User: What is the target, and where does the binder sit on it?

Advisor: It is single-stranded DNA-binding protein from Clostridium. The site spans a short helix and neighbouring strands, including an exposed strand edge near the C-terminus.

User: Here is the target sequence: MNKVNLIGRVTKNIELSTYGEEGKYAKFFIAINEYNKNKKEKLTDFIQIVAWGNNAVFLSKYVNKGDLIGIEGKLKTKTYNRDGMKKYSTEIHINHCDLIKKVEKKIG
And the starting minibinder, 85 residues long: GRSPEELRAEIRRALEEIARRHGLESRVEFGENFVFIAVREEGLETIAPLNLSEVEASQPGMRRIESAVAHLREAREARRRILRQ
How do they meet?

Advisor: The binder's third strand pairs with the target's backbone from Leu99 to Val103. Its second strand lies against the target's helix around Phe58 and Tyr62, and its last helix covers the target's Ile7, Leu68 and Ile100. All structures and binding outcomes here are computed predictions, not measurements. Each trial makes replacements in the best binder so far, called the template.

User: What happens to binding with glutamine in place of Leu44?

Advisor: Predicted binding gets much weaker. Leu44, on the binder's third strand, rests against the target's Lys102, and with glutamine no reliable complex emerges. A greasy side chain probably suits the hydrocarbon stem of that lysine better than an amide does.

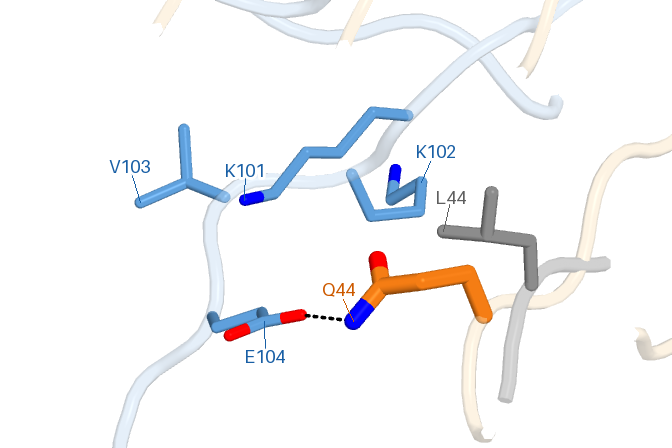
Glutamine in place of Leu44 near the target's Lys101 to Glu104, with the old side chain gray, the new one orange and target residues blue. Here and below, any dashes link polar atoms that lie close in one sampled model; the discussion ignores those that don't recur across predictions.

User: Does lysine in place of Ile47 tighten or loosen the modelled complex?

Advisor: It loosens it greatly, leaving no dependable arrangement. Ile47 touches the target's Phe58 and pairs its backbone with the target's Leu99. Lysine likely puts a charge into that hydrophobic spot and gives up a strand-friendly branched side chain.

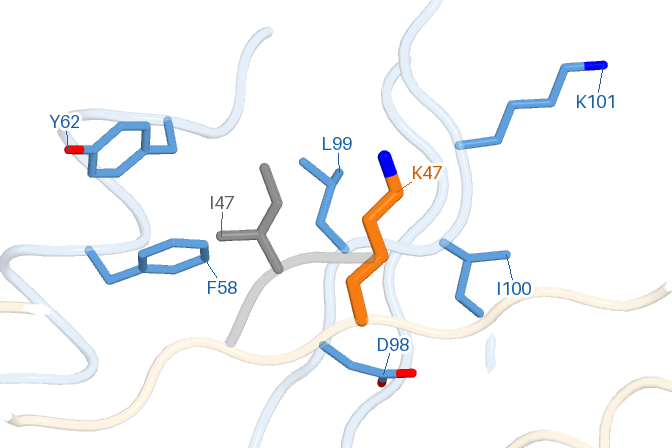
Lysine in place of Ile47, with the target's Phe58, Tyr62 and Asp98 to Lys101.

User: I need a binder at least as good as the template. Does leucine in place of Glu45 clear that bar?

Advisor: No, it is predicted to fall far short, with no convincing docking. Glu45 makes a backbone hydrogen bond to the target's Lys101. Leucine could too, so that contact doesn't explain the loss. The position may prefer a polar side chain.

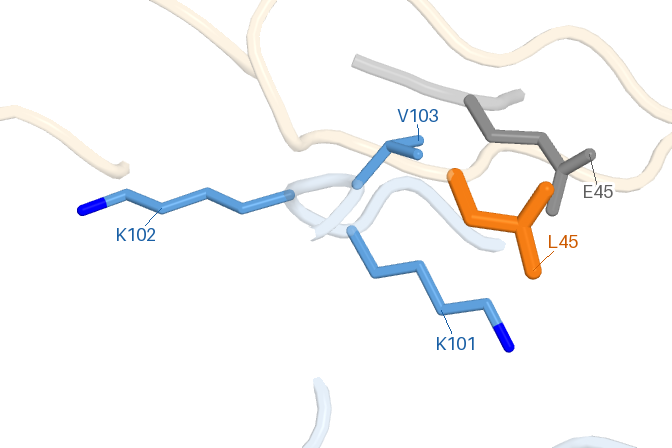
Leucine in place of Glu45, laid onto the earlier pose, with the target's Lys101 to Val103.

User: Does glutamate in place of Gly31 reduce affinity?

Advisor: No, it raises predicted affinity greatly, and this becomes the template. The loop glycine has no stable contact, whereas glutamate lies against the target's Tyr62 and hydrogen-bonds to it. The binder shifts: its Glu32 forms a salt bridge with the target's Lys61, and its Phe34 reaches the target's Phe58 and Tyr62, while its third strand loses some packing. A better hold on the target's helix seems to outweigh that loss.

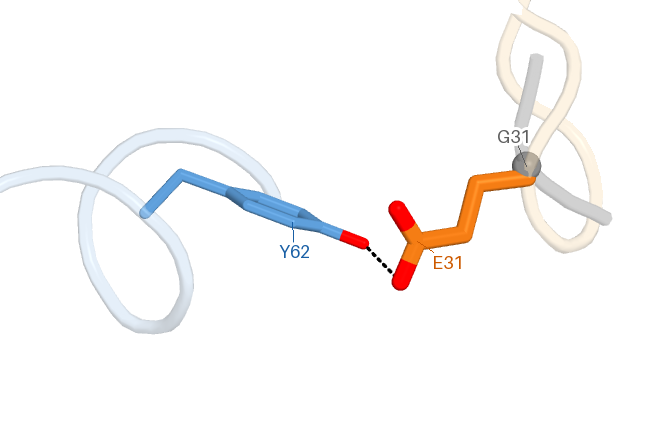
Glutamate in place of Gly31 by the target's Tyr62, with the old binder laid onto the new pose.

User: Does leucine in place of Phe36 do anything to binding?

Advisor: Yes, it strengthens modelled binding and is carried forward. Both side chains, on the binder's second strand, touch the target's Phe58 and Tyr62. The smaller one may let its neighbours settle: the binder's Ile47 regains the target's Phe58, and Glu31 takes over the salt bridge to the target's Lys61.

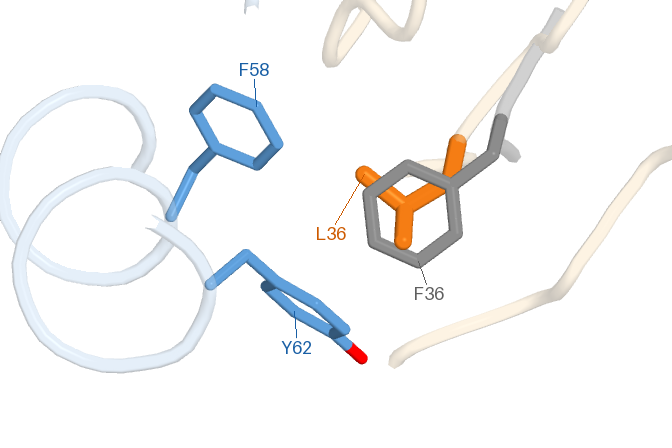
Leucine in place of Phe36, with the target's Phe58 and Tyr62.

User: Does aspartate in place of Glu45 enhance binding?

Advisor: No, predicted binding is essentially unaltered, so the template stays. The backbone bond to the target's Lys101 survives, and a shorter acid appears to serve equally well.

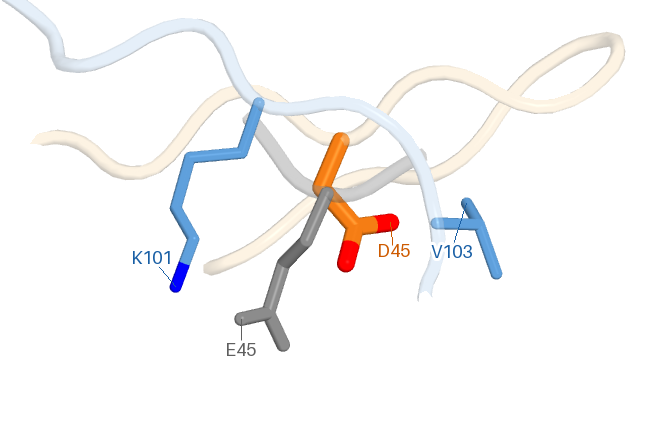
Aspartate in place of Glu45, with the target's Lys101 and Val103.

User: What happens with leucine in place of Phe34 plus glutamine in place of Ala75?

Advisor: Computed binding gets weaker, and neither is kept. Phe34 covers the target's Asn54, Val57 and Phe58, while leucine reaches only Asn54. In a binder loop, Ala75 touches the target's Ile100, while glutamine merely grazes its Ile7. Both lose hydrophobic contact, so either could be responsible.

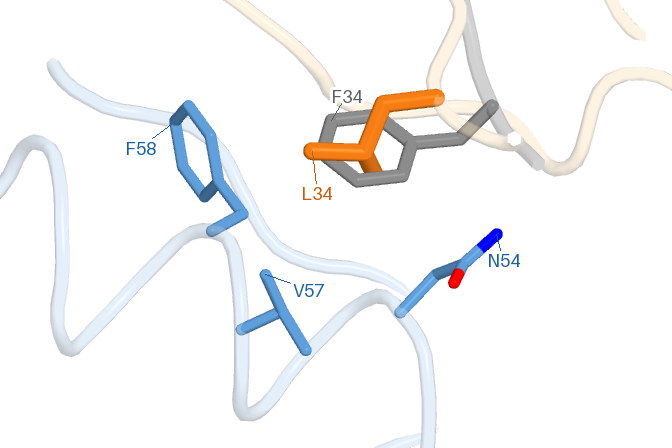
Leucine in place of Phe34, with the target's Asn54, Val57 and Phe58.

User: Does methionine in place of Thr46 tighten or loosen the complex?

Advisor: Neither; the modelled complex is about as tight, and the template stands. Threonine, on the pairing strand, only brushes the target's Asp98 to Ile100. Methionine settles against Ile100 without evident benefit.

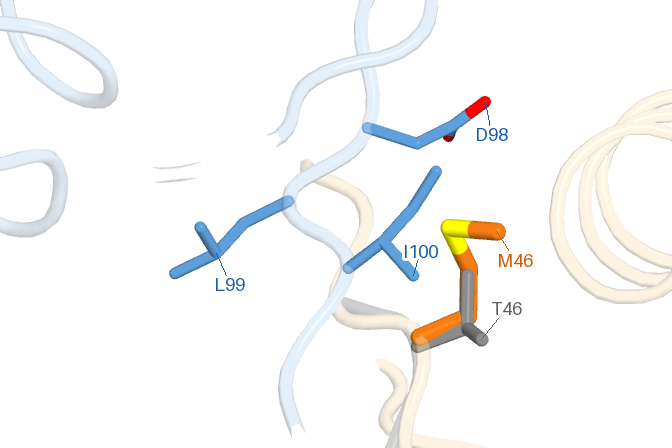
Methionine in place of Thr46, with the target's Asp98 to Ile100.

User: Is tryptophan in place of Gly43 at least as good as the template?

Advisor: Yes, it is predicted to match it, though it isn't adopted. This loop position keeps its backbone bond to the target's Val103, and the ring adds contact with the target's Lys102. There seems to be room for bulk but little reward.

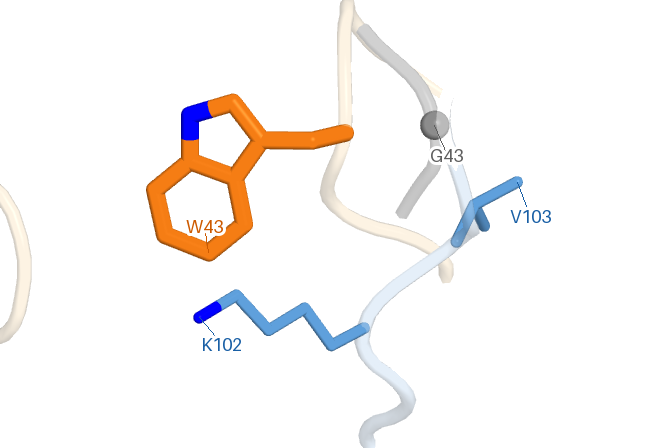
Tryptophan in place of Gly43, with the target's Lys102 and Val103.

User: Does asparagine in place of Phe34 reduce affinity?

Advisor: Yes, it reduces expected affinity and is dropped. Asparagine hydrogen-bonds to the target's Asn54 but abandons Val57 and Phe58, and the binder's Asn51 loses its own bond to Asn54. Together with the leucine variant, this suggests the patch needs a large hydrophobic ring.

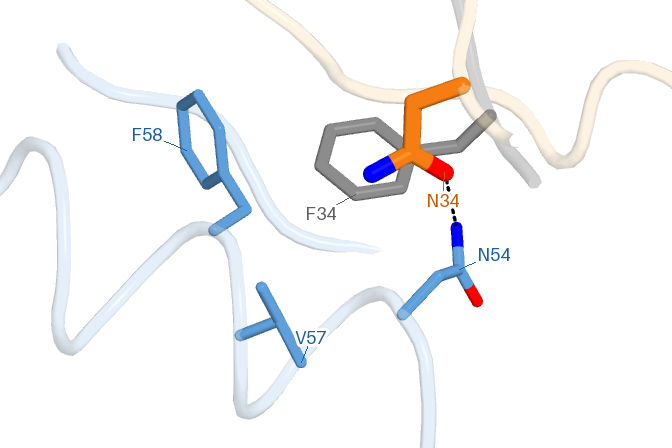
Asparagine in place of Phe34, with the target's Asn54, Val57 and Phe58.

User: Does glutamine in place of Glu45 do anything?

Advisor: Not really; it is neutral in the prediction and isn't kept. It retains the backbone bond and adds packing against the target's Lys101 and Val103. Charge thus looks dispensable here. Polarity may matter, although leucine was tried on an earlier template.

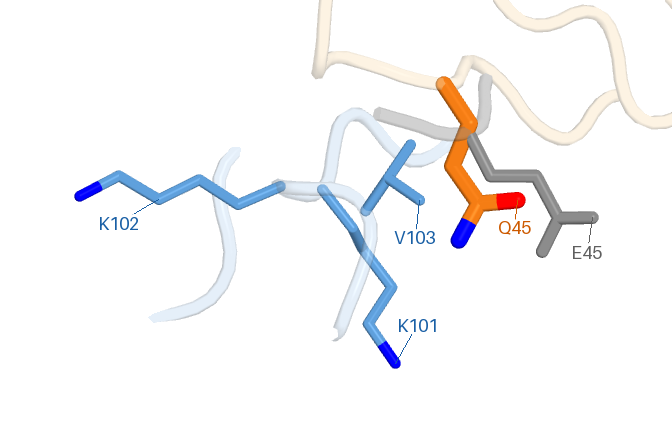
Glutamine in place of Glu45, with the target's Lys101 to Val103.

User: Do tyrosine in place of Glu31 and tyrosine in place of Leu44 together enhance binding?

Advisor: No, computed binding is about the same, and the template remains. The binder's Tyr31 still hydrogen-bonds to the target's Tyr62 and lies against it, but the salt bridge to Lys61 goes. Its Tyr44 touches the target's Ile100 as well as Lys102. Both may be harmless, or a gain may offset a loss.

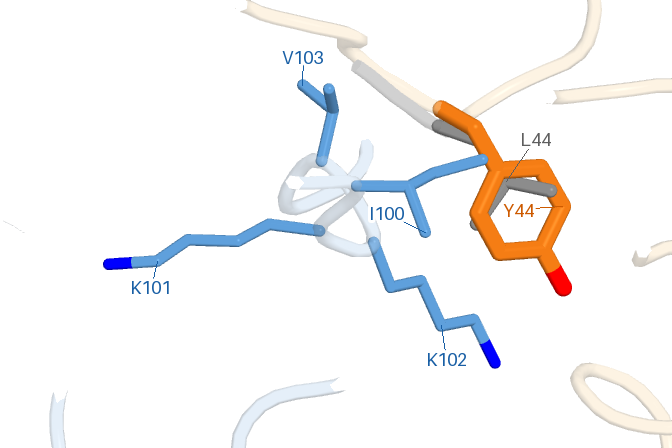
Tyrosine in place of Leu44, with the target's Ile100 to Val103.

User: What happens with histidine in place of Ala75 and lysine in place of Arg79?

Advisor: Predicted binding improves, and the pair enters the template. Histidine gives up alanine's contact with the target's Ile100 and only skims its Asn5 and Ile7. Arg79, in the binder's last helix, has no lasting contact in the preceding template, whereas lysine lies across the target's Ile7 and Ile100 and forms a salt bridge with its Asp98. A greasy stem with a positive tip suits that surface, but the trial cannot assign credit to either replacement.

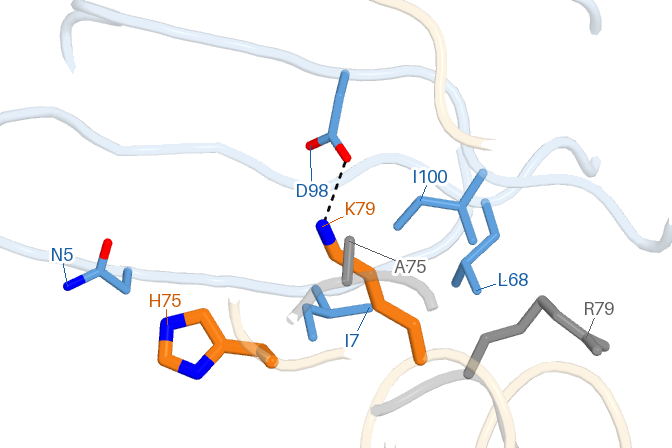
Lysine in place of Arg79 and histidine in place of Ala75, with the target's Asn5, Ile7, Leu68, Asp98 and Ile100.

User: Do serine in place of Pro49 and glutamine in place of Leu83 tighten or loosen the complex?

Advisor: They loosen the modelled complex and are left behind. Pro49, on the third strand, touches the target's Asn55 and Phe58; serine keeps only Phe58. Leu83, in the last helix, nestles among the target's Leu68 and Ile100 to Lys102, where glutamine finds no lasting hold. The binder also shifts. Lost hydrophobic packing is a plausible cause, at either position or both.

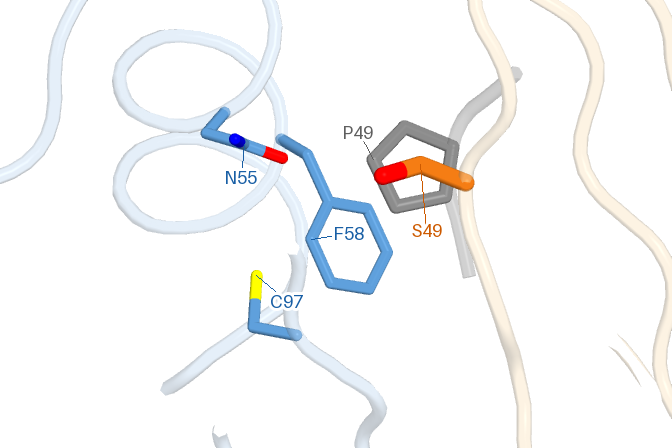
Serine in place of Pro49, with the target's Asn55, Phe58 and Cys97.

User: On the current template, does glutamine in place of Leu44 clear the bar of binding at least as well?

Advisor: No, it is predicted to fall short, though less drastically than before, and leucine stays. Both residues only graze the target around Lys101 and Val103, so direct contacts explain little. The binder's Asn51 loses packing with the target's Asn54, and leucine may help support the binder's own strand.

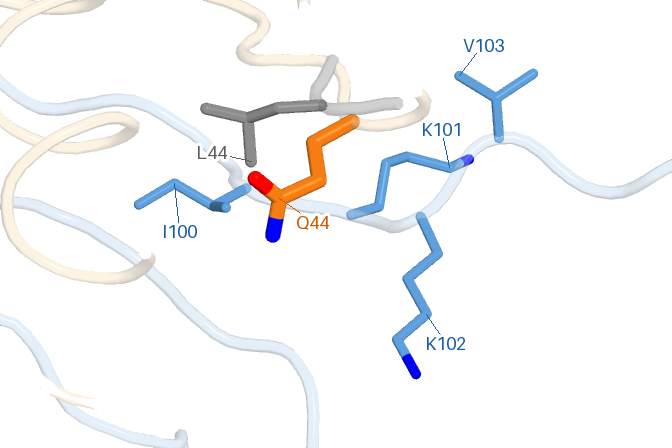
Glutamine in place of Leu44, with the target's Ile100 to Val103.

User: Does arginine in place of Leu36 reduce affinity?

Advisor: No, it leaves predicted affinity about where it is, and the template is unchanged. Arginine still lies against the target's Phe58 and Tyr62 and adds a hydrogen bond to Tyr62, while the binder loses contacts with the target's Asn54 and Asp98. Its long stem can apparently stand in for leucine.

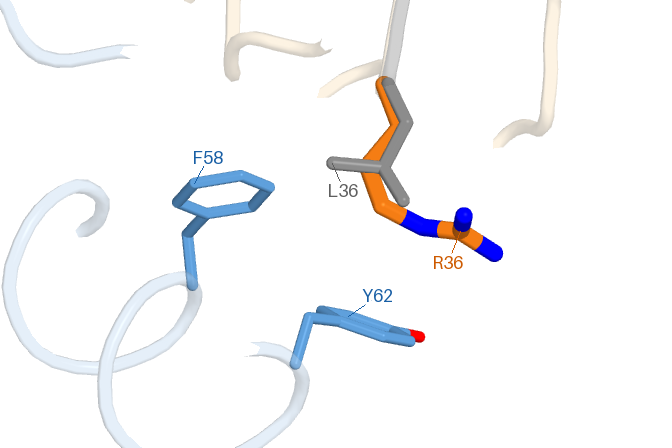
Arginine in place of Leu36, with the target's Phe58 and Tyr62.

User: Which design is best overall?

Advisor: The one carrying Glu31, Leu36, His75 and Lys79. It is predicted to bind far better than the start, with a confidently modelled interface.
Its sequence is: GRSPEELRAEIRRALEEIARRHGLESRVEFEENFVLIAVREEGLETIAPLNLSEVEASQPGMRRIESAVAHLREHREAKRRILRQ

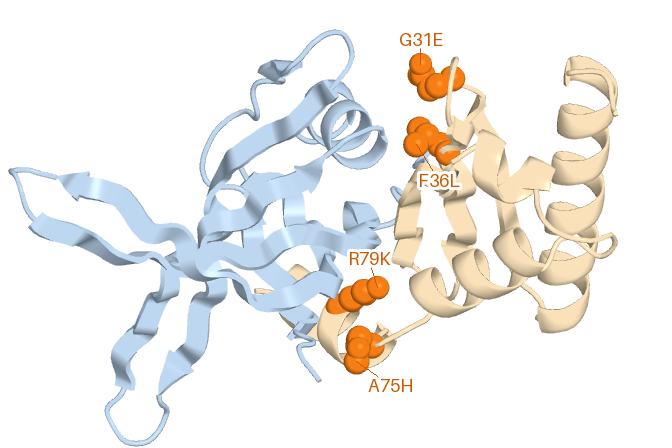
The final complex, with the target pale blue, the binder pale orange and the side chains that differ from the start as orange spheres.

User: So what does this target want from a binder?

Advisor: The predictions favor a strand paired with the target's Leu99 to Val103, with contacts on either side. Against the target's helix, they favor phenylalanine at binder position 34, isoleucine at 47, leucine or arginine over phenylalanine at 36, and a side chain at 31, such as glutamate, that hydrogen-bonds to the target's Tyr62. On the target's strands, they favor the binder's Lys79 reaching Asp98 and its Leu83 covering Leu68, though these, like His75 and Pro49, were tested only in pairs.

Binder position 44 does best with a sizeable, largely hydrophobic side chain, and 45 with a polar one, while extra bulk at 43 or 46 gains nothing. The predictions argue against lysine at 47, glutamine at 44, leucine at 45 and a smaller side chain at 34.